Design review of a nanobody against a DUF3788 domain-containing protein

The target is a DUF3788 domain-containing protein from Bacillota, or possibly one domain of it: MQEVFPTNQELNEMLGTEKYNVWVGICNLVENLYEMDILRKNTSWNNWKYEHKYRRGGKTLCTLYAKDNCFCIQIIFGKDERAKFENEQHTYSDEIQSIYNNSTTYHDGKWMYFEPVNSLLEDIQKLLHIKRLPNKK

The starting binder is a nanobody of 118 residues: EVQLVESGGGLVQPGGSLRLSCTASGMDGIVEGMGWYRQAPGNQRELAATISSDGDTYYADSVKGRFTISRDKNTVYLQMNSLKPEDTAVYYCHLAQWHLGRGVLDYWGQGTQVTVSS

Backbone model:
């Protein structure tokens, strides 16, 4: 039996206010710049119960995963996206460079996961820009 | 602890079909995907097919159009049609999951034999 995705109040209580504000910051960033479908579910695959995915036209921009007291963002770069990142890699914070360099590359892309903080929001916007140009007017 | 239980292998004539299944349990991270690799005698293990947590599929060129991977909850299936002697191998279920602090880890089943011979 799948649980319902938490309300904003429930998510705030689950993550704590500081992490919840980062979550909201990312959601606002994405939703202000991009027209995306929002897919929310619980999955039996994951110990991380709640999935909040931004996807359109069969392509995922990013996914947020949440559990008690933490959340992470997943961004996946295909071959062309990796080339773009590597060309501008030194413009990113040391944290993002380390995450990229330690992430596994599979046949379907390089899978990056990290726990976001407010200081990384600019880097996250740049990472998303590699995947898709803003398309909201 | 992740456990992968495969089934569905066997002996079949060329042109025949088999359906493999793999049921996963004990996942404690973020599952990136599941799939099958195969290993013929004297060869290295090679990717046959994968399905990601998003439902995106990937196939090796050697099986594309003949094999179909699908998922129902924690079980993945590989439908193998138009089987050829070259498909003879041990097929291993594979799961990749991400762990905070440990990164991505790969998990393997025990293998199931598929033999295609006249």
């Amino acid at each position: 039996m799948q649980e319902v995705f938490p309300t904003n109040q429930e998510l705030n209580e689950m993550l704590g206010t500081e992490k919840y504000n980062v979550w909201v910051g990312i959601c606002n960033l994405v939703e202000n710049l991009y027209e995306m479908d929002i897919l929310r579910k619980n999955t039996s695959w994951n110990n991380w119960k709640y999935e909040h995915k931004y996807r359109r036209g069969g392509k995922t921009l990013c996914t947020l995963y949440a559990k008690d007291n933490c959340f992470c963002i997943q961004i996946i770069f295909g071959k062309d996206e990796r080339a773009k990142f590597e060309n501008e890699q030194h413009t990113y914070s040391d944290e993002i460079q380390s995450i990229y360099n330690n992430s596994t590359t599979y046949h379907d892309g390089k899978w990056m996961y990290f726990e976001p903080v407010n200081s990384l929001l600019e880097d996250i916007q740049k990472l998303l820009h590699i995947k898709r140009l803003p398309n909201k007017k | 602890e992740v456990q992968l239980v495969e089934s569905g292998g066997g002996l079949v004539q060329p042109g025949g079909s088999l359906r493999l299944s793999c049921t996963a349990s004990g996942m404690d991270g973020i599952v990136e995907g599941m799939g099958w690799y195969r290993q013929a005698p004297g060869n290295q293990r090679e990717l046959a097919a994968t399905i990601s947590s998003d439902g995106d599929t990937y196939y090796a060129d050697s099986v594309k159009g003949r094999f179909t991977i699908s998922r129902d909850k924690n079980t993945v299936y590989l439908q193998m049609n138009s089987l050829k002697p070259e498909d003879t191998a041990v097929y291993y279920c594979h799961l990749a999951q991400w762990h905070l602090g440990r990164g991505v880890l790969d998990y393997w089943g025990q293998g199931t034999q598929v033999t295609v011979s006249s």

Numbering runs sequentially along each chain, with no antibody scheme. The target site is rich in aromatic residues: Tyr65, Trp111 and Tyr113 lie on strands, Trp45 and Trp48 on one loop, and Tyr106 and His107 on another. Of the nanobody's three binding loops, CDR1 covers much of this surface, CDR2 reaches target Lys53 and His107, and CDR3 lies against target Trp48, Cys72, Thr104, Tyr113 and Glu115. The framework also meets target Trp45.

All structures and outcomes here come from a prediction model, and none is confirmed by experiment. Each trial mutates the incumbent, the best design so far, and is judged against it.

Trial 1 changes glutamate 32 to aspartate in CDR1 and is predicted to be neutral. Binder Glu32 hydrogen bonds to target Tyr106 and Tyr113 and rests against both, as well as Trp111. The shorter aspartate lets go of Tyr106 but keeps the rest, which suggests that this acid need not reach both tyrosines. The starting design remains the incumbent.

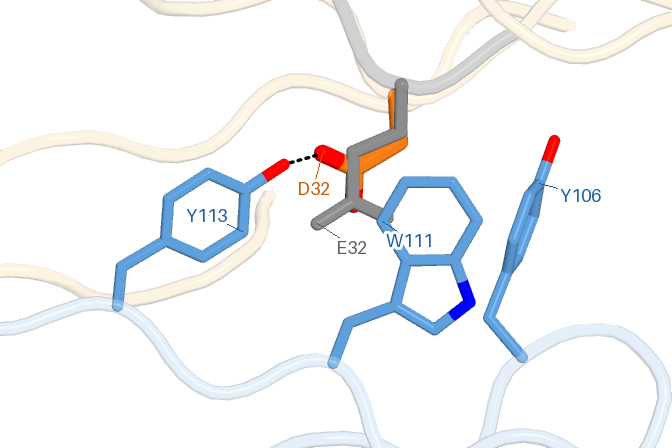
Glutamate 32 to aspartate, with the old side chain in gray, the new one in orange, and target Tyr106, Trp111 and Tyr113 in blue. In every panel, a dashed line is a polar contact in that particular model; the description keeps to bonds found in a majority of the models.

Trial 2, aspartate 56 to serine in CDR2, scores below the incumbent and is dropped. Binder Asp56 has no steady partner on the target, and the model cannot place the mutant with confidence, so the contacts do not explain the loss.

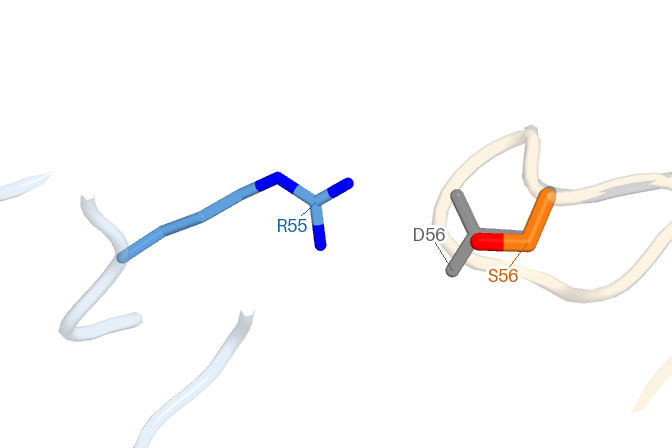
Aspartate 56 to serine, overlaid on the earlier design's pose, with target Arg55.

In trial 3, valine 104 to isoleucine in CDR3 scores level with the incumbent. Either side chain sits against the target's Thr104, which happens to share its number. The extra carbon appears to add nothing useful, and valine stays.

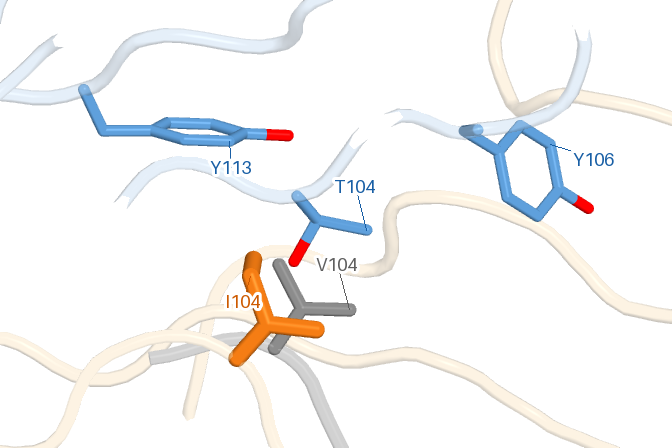
Valine 104 to isoleucine, with target Thr104, Tyr106 and Tyr113.

Trial 4 mutates aspartate 54 to asparagine in CDR2 and is predicted to destabilize the complex greatly. Binder Asp54 forms a salt bridge with target Lys53, whereas the mutant has no reliable modelled placement. Asparagine keeps the shape and removes the charge, but without a trustworthy structure the loss cannot be pinned on that bridge. Aspartate is retained.

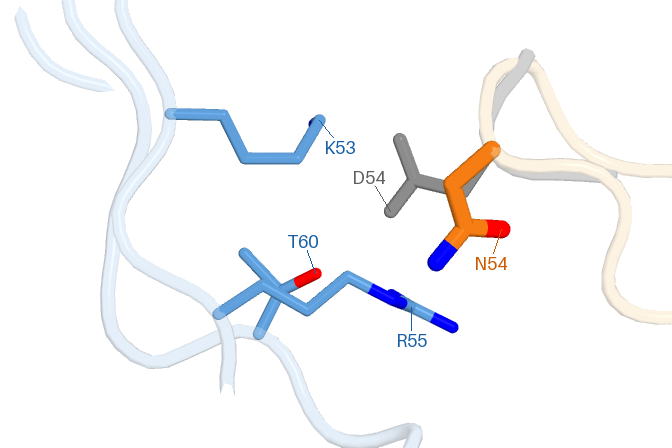
Aspartate 54 to asparagine, overlaid on the earlier design's pose, with target Lys53, Arg55 and Thr60.

Trial 5, valine 104 to threonine in CDR3, scores above the incumbent and replaces it. The new side chain rests against target Thr104 just as valine does. Threonine swaps a methyl group for a hydroxyl, so a polar group may suit this spot better than the hydrocarbon of valine or isoleucine, although no new hydrogen bond appears to account for the gain.

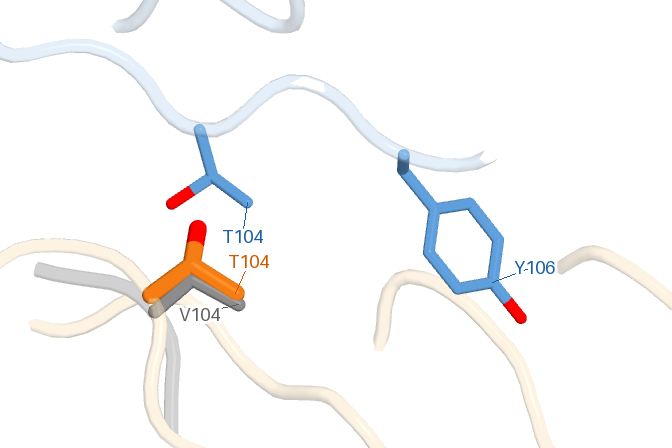
Valine 104 to threonine, with target Thr104 and Tyr106.

Trial 6 changes glycine 33 to leucine in CDR1 and is predicted to be beneficial. Glycine only grazes target Tyr106, while leucine packs against both Tyr106 and Trp111, probably filling vacant space beside the rings. Elsewhere, binder Thr104 now touches target Tyr106 and binder Asp106 hydrogen bonds to it, though binder Asp54 comes near the like charge of target Glu51. Leu33 is carried forward.

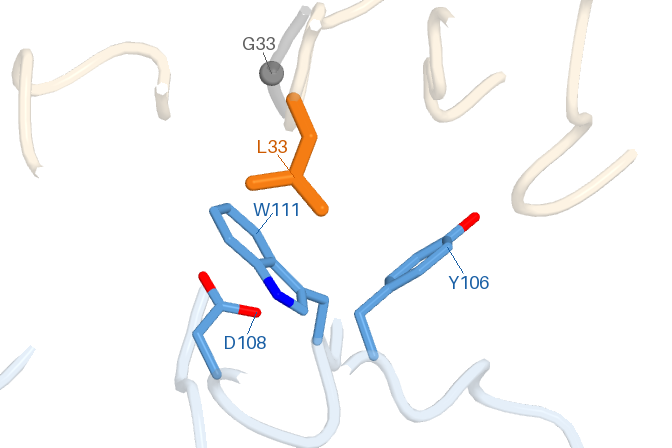
Glycine 33 to leucine, with target Tyr106, Asp108 and Trp111.

Trial 7 repeats glutamate 32 to aspartate, now beside Leu33, and scores about the same as the incumbent. Both acids touch target Trp111 and hydrogen bond to Tyr113. Aspartate gives up packing against Tyr113 and adds hydrogen bonds to target Tyr65 and Gln74. The exchange seems to be an even one, and Glu32 stays.

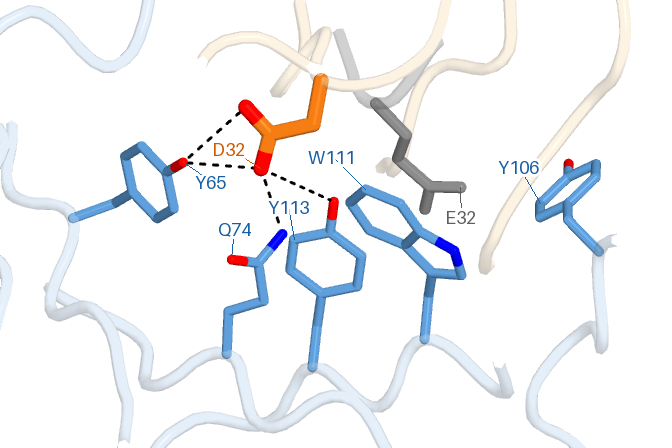
Glutamate 32 to aspartate, with target Tyr65, Gln74, Tyr106, Trp111 and Tyr113.

Trial 8 combines glycine 29 to proline in CDR1 with aspartate 54 to asparagine in CDR2, and the result is far less likely to bind, by the model. In the incumbent, Gly29 makes a backbone hydrogen bond with target Asn47, and Asp54 forms salt bridges with target Lys53 and Arg55. The mutant cannot be placed reliably and is discarded. Proline restricts the backbone and lacks an amide hydrogen, but its share is unknown, since Asn54 alone already scores very poorly.

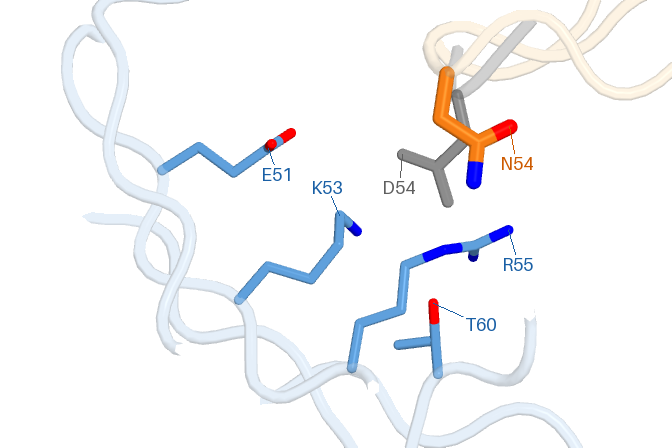
Aspartate 54 to asparagine, overlaid on the earlier design's pose, with target Glu51, Lys53, Arg55 and Thr60.

In trial 9, tryptophan 98 to aspartate in CDR3 is predicted to be strongly deleterious. Binder Trp98 lies against target Trp48, Cys72 and Tyr113, and the model finds no convincing arrangement for the mutant. A small, charged side chain is presumably a poor substitute for a broad ring on this largely nonpolar patch. Tryptophan stays.

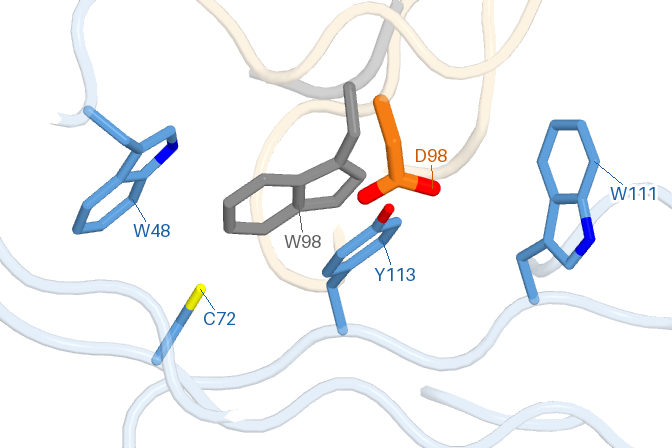
Tryptophan 98 to aspartate, with target Trp48, Cys72, Trp111 and Tyr113.

Trial 10 pairs glycine 29 to serine with leucine 33 to arginine, both in CDR1, and is predicted to stabilize the complex. Ser29 keeps the backbone pairing with target Asn47 and adds hydrogen bonds to Asn47 and Trp48. Arg33 preserves leucine's packing against target Tyr106 and Trp111, and its charged tip forms a salt bridge with target Asp108. Arginine's length and flat cationic group are a natural match for rings with an acid beside them.

Nearby, binder Val31 gains a backbone hydrogen bond with target Trp45, and binder Glu32 regains target Tyr106. Binder Leu47 leaves target His107, while binder Asp54 moves away from target Glu51 and loses its packing against Lys53. Both mutations enter the incumbent, and neither can be credited alone.

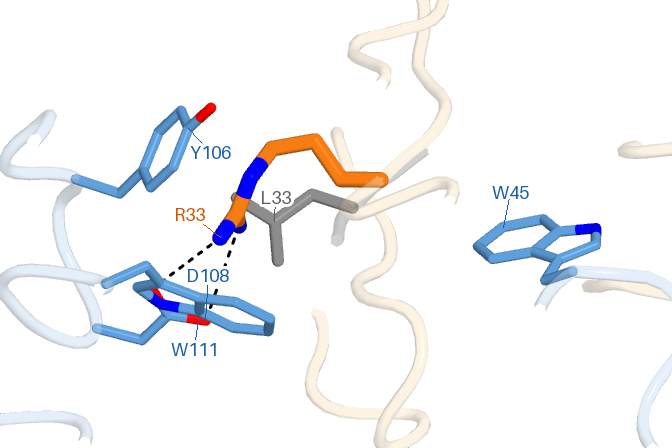
Leucine 33 to arginine, with target Trp45, Tyr106, Asp108 and Trp111.

Trial 11, aspartate 54 to threonine in CDR2, is predicted to be neutral. The salt bridge to target Lys53 gives way to a glancing contact with Trp111, and binder Asn74 loses its hydrogen bond to target Ser44. The bridge therefore looks dispensable, at least in this incumbent, and lost charge is not a sufficient explanation for the asparagine results. Asp54 remains.

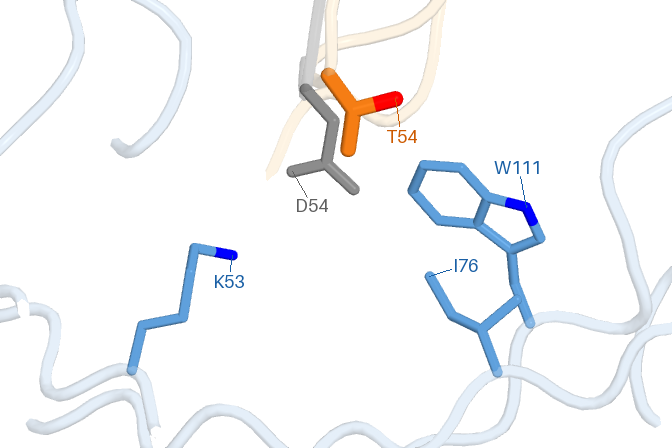
Aspartate 54 to threonine, with target Lys53, Ile76 and Trp111.

Trial 12 changes tyrosine 58 to isoleucine in CDR2 and scores far below the incumbent. Tyrosine lies against target His107, and isoleucine touches both His107 and Asp108. Contacts also appear with target Asn47 and Glu115, but binder Val31, Lys73 and Asn74 lose their hydrogen bonds to target Trp45 and Ser44. The flat ring may seat the nanobody in a way that a branched side chain cannot, and Tyr58 is kept.

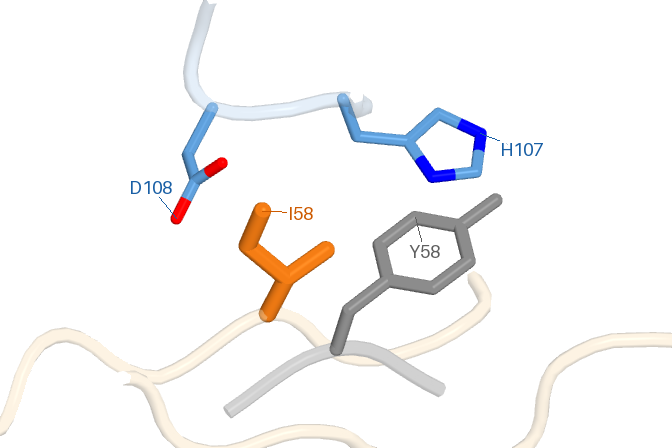
Tyrosine 58 to isoleucine, with target His107 and Asp108.

In trial 13, glutamine 97 to asparagine in CDR3 makes the design less likely to bind, by the model. Glutamine only brushes target Asn47, and the shorter amide has no lasting contact. The nanobody shifts, bringing its Ala96 and Trp98 onto target Tyr106 while Ser29 loses its hydrogen bonds to target Asn47 and Trp48. Gln97 may support the loop arrangement indirectly, and it stays.

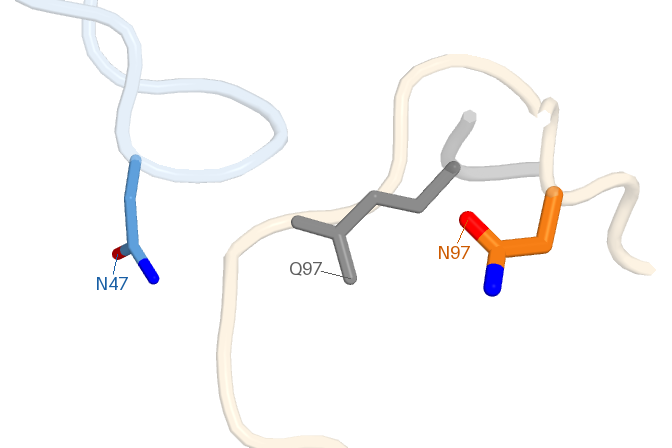
Glutamine 97 to asparagine, with target Asn47.

Trial 14 combines serine 29 to arginine with valine 31 to isoleucine in CDR1 and is predicted to be strongly deleterious. Arg29 merely skims target Asn46, Asn47 and Trp48, without serine's hydrogen bonds. Ile31 still touches target Trp45 but loses the backbone pairing. Hydrogen bonds from binder Glu32, Lys73 and Asn74 go too. Added bulk may keep CDR1 from lying close along the target loop, though either mutation could be responsible. Neither is kept.

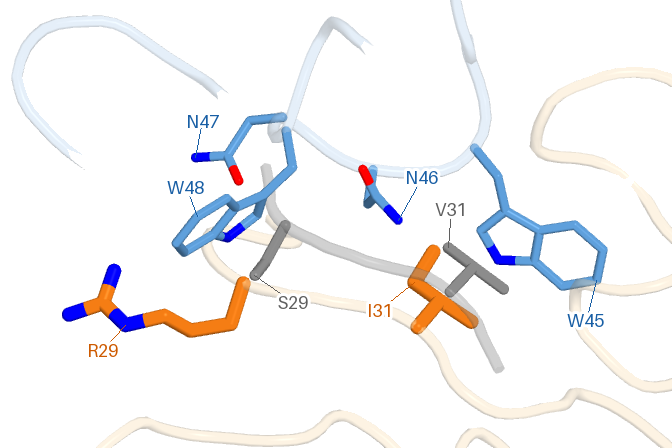
Serine 29 to arginine and valine 31 to isoleucine, with target Trp45, Asn46, Asn47 and Trp48.

Trial 15, aspartate 28 to serine in CDR1, scores on a par with the incumbent, which is unchanged. Aspartate lightly touches target Asn47 and Trp48, and serine lightly touches Asn47 alone. The charge seems to matter little at this peripheral position.

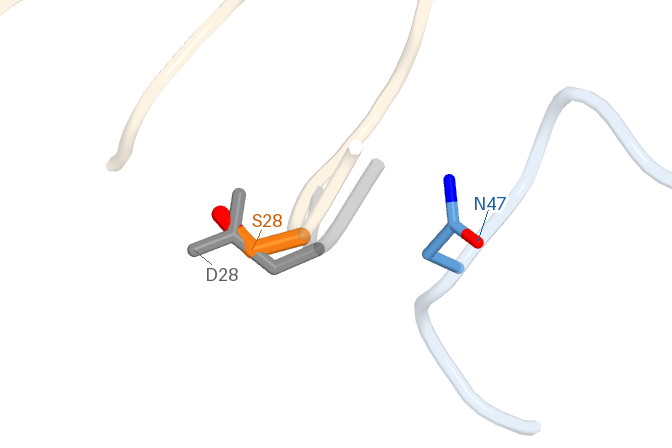
Aspartate 28 to serine, with target Asn47.

Trial 16 mutates serine 53 to tyrosine in CDR2 and is predicted to destabilize the complex markedly. Both residues lie against target Trp45, and tyrosine adds a hydrogen bond to target Glu51. However, binder Ser29 loses a bond to target Asn47, Val31 its backbone pairing with target Trp45, and Glu32 its packing against target Trp111. The large ring probably gains its contact at the cost of CDR1's fit. Serine stays.

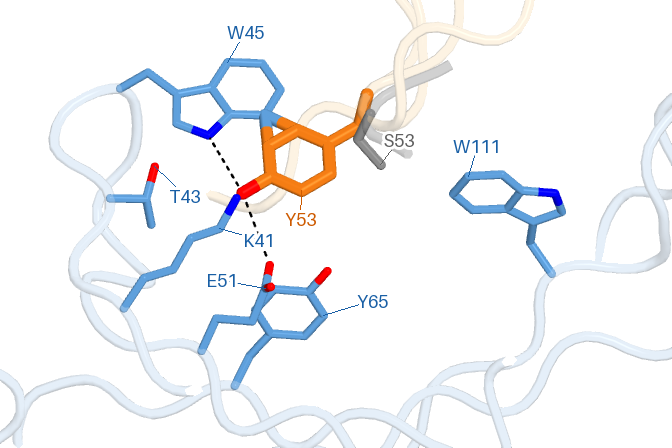
Serine 53 to tyrosine, with target Lys41, Thr43, Trp45, Glu51, Tyr65 and Trp111.

In trial 17, alanine 96 to isoleucine in CDR3 scores below the incumbent and is set aside. A faint contact with target Tyr106 becomes full packing, and contacts appear with target Asn46 and Glu115. Yet binder Ser29, Val31 and Asn74 lose hydrogen bonds to target Asn47, Trp45 and Ser44, respectively. The added packing apparently does not repay the disturbance along that loop.

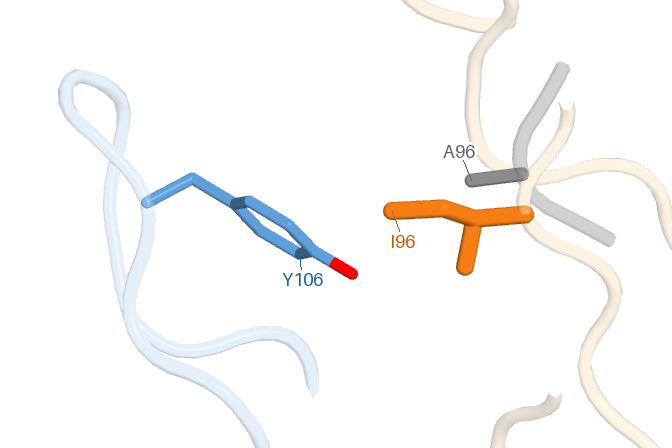
Alanine 96 to isoleucine, with target Tyr106.

Trial 18 pairs serine 53 to asparagine with aspartate 54 to arginine in CDR2, giving a design far less likely to bind, by the model. Asn53 still meets target Trp45, while Arg54 lies against target Trp111 and the salt bridge to target Lys53 is gone. The nanobody shifts, and its Asn74 releases target Ser44. Greater bulk or a positive charge near the lysine could contribute, but the two mutations cannot be separated. Both are dropped.

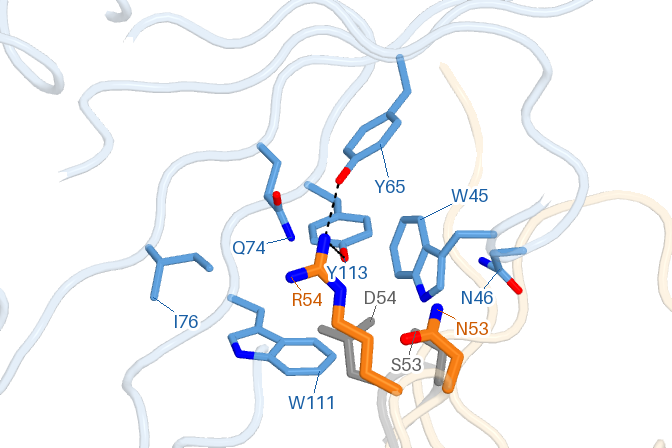
Serine 53 to asparagine and aspartate 54 to arginine, with the old binder overlaid on the new pose, beside target residues including Trp45, Tyr65 and Trp111.

The best design overall comes from trial 10. It carries glycine 29 to serine, glycine 33 to arginine and valine 104 to threonine, scores far above the start, and has a confidently predicted interface.

Its sequence is: EVQLVESGGGLVQPGGSLRLSCTASGMDSIVERMGWYRQAPGNQRELAATISSDGDTYYADSVKGRFTISRDKNTVYLQMNSLKPEDTAVYYCHLAQWHLGRGTLDYWGQGTQVTVSS

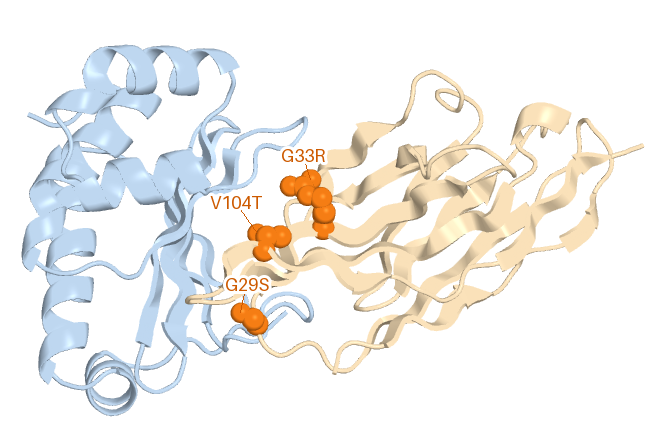
The whole final complex, with the target in pale blue, the binder in pale orange and the side chains that differ from the start as orange spheres.

The predictions favor a binder whose CDR1 lies close along the target loop from Trp45 to Trp48. Compact Ser29 and Val31 supply the backbone hydrogen bonds, and Ile30 sits against target Trp48, Tyr65 and Tyr113. Binder position 32 accepts either acid as a partner for target Tyr113. Position 33 favors a side chain long enough to cover target Tyr106 and Trp111, and arginine, tested only alongside Ser29, also reaches target Asp108.

Beyond CDR1, the model prefers aromatic residues at binder positions 98, against target Trp48, Cys72 and Tyr113, and 58, against target His107. It favors small residues at binder positions 53 and 96, and also Thr104, Gln97 and Asp56, although direct contacts do not explain those three. Binder position 54 tolerates aspartate or threonine, while the designs carrying asparagine or arginine there score poorly. The predictions argue against removing the aromatic side chains, and against bulk that gains a local contact while costing CDR1 and the framework their hydrogen bonds to target Ser44, Trp45 and Asn47.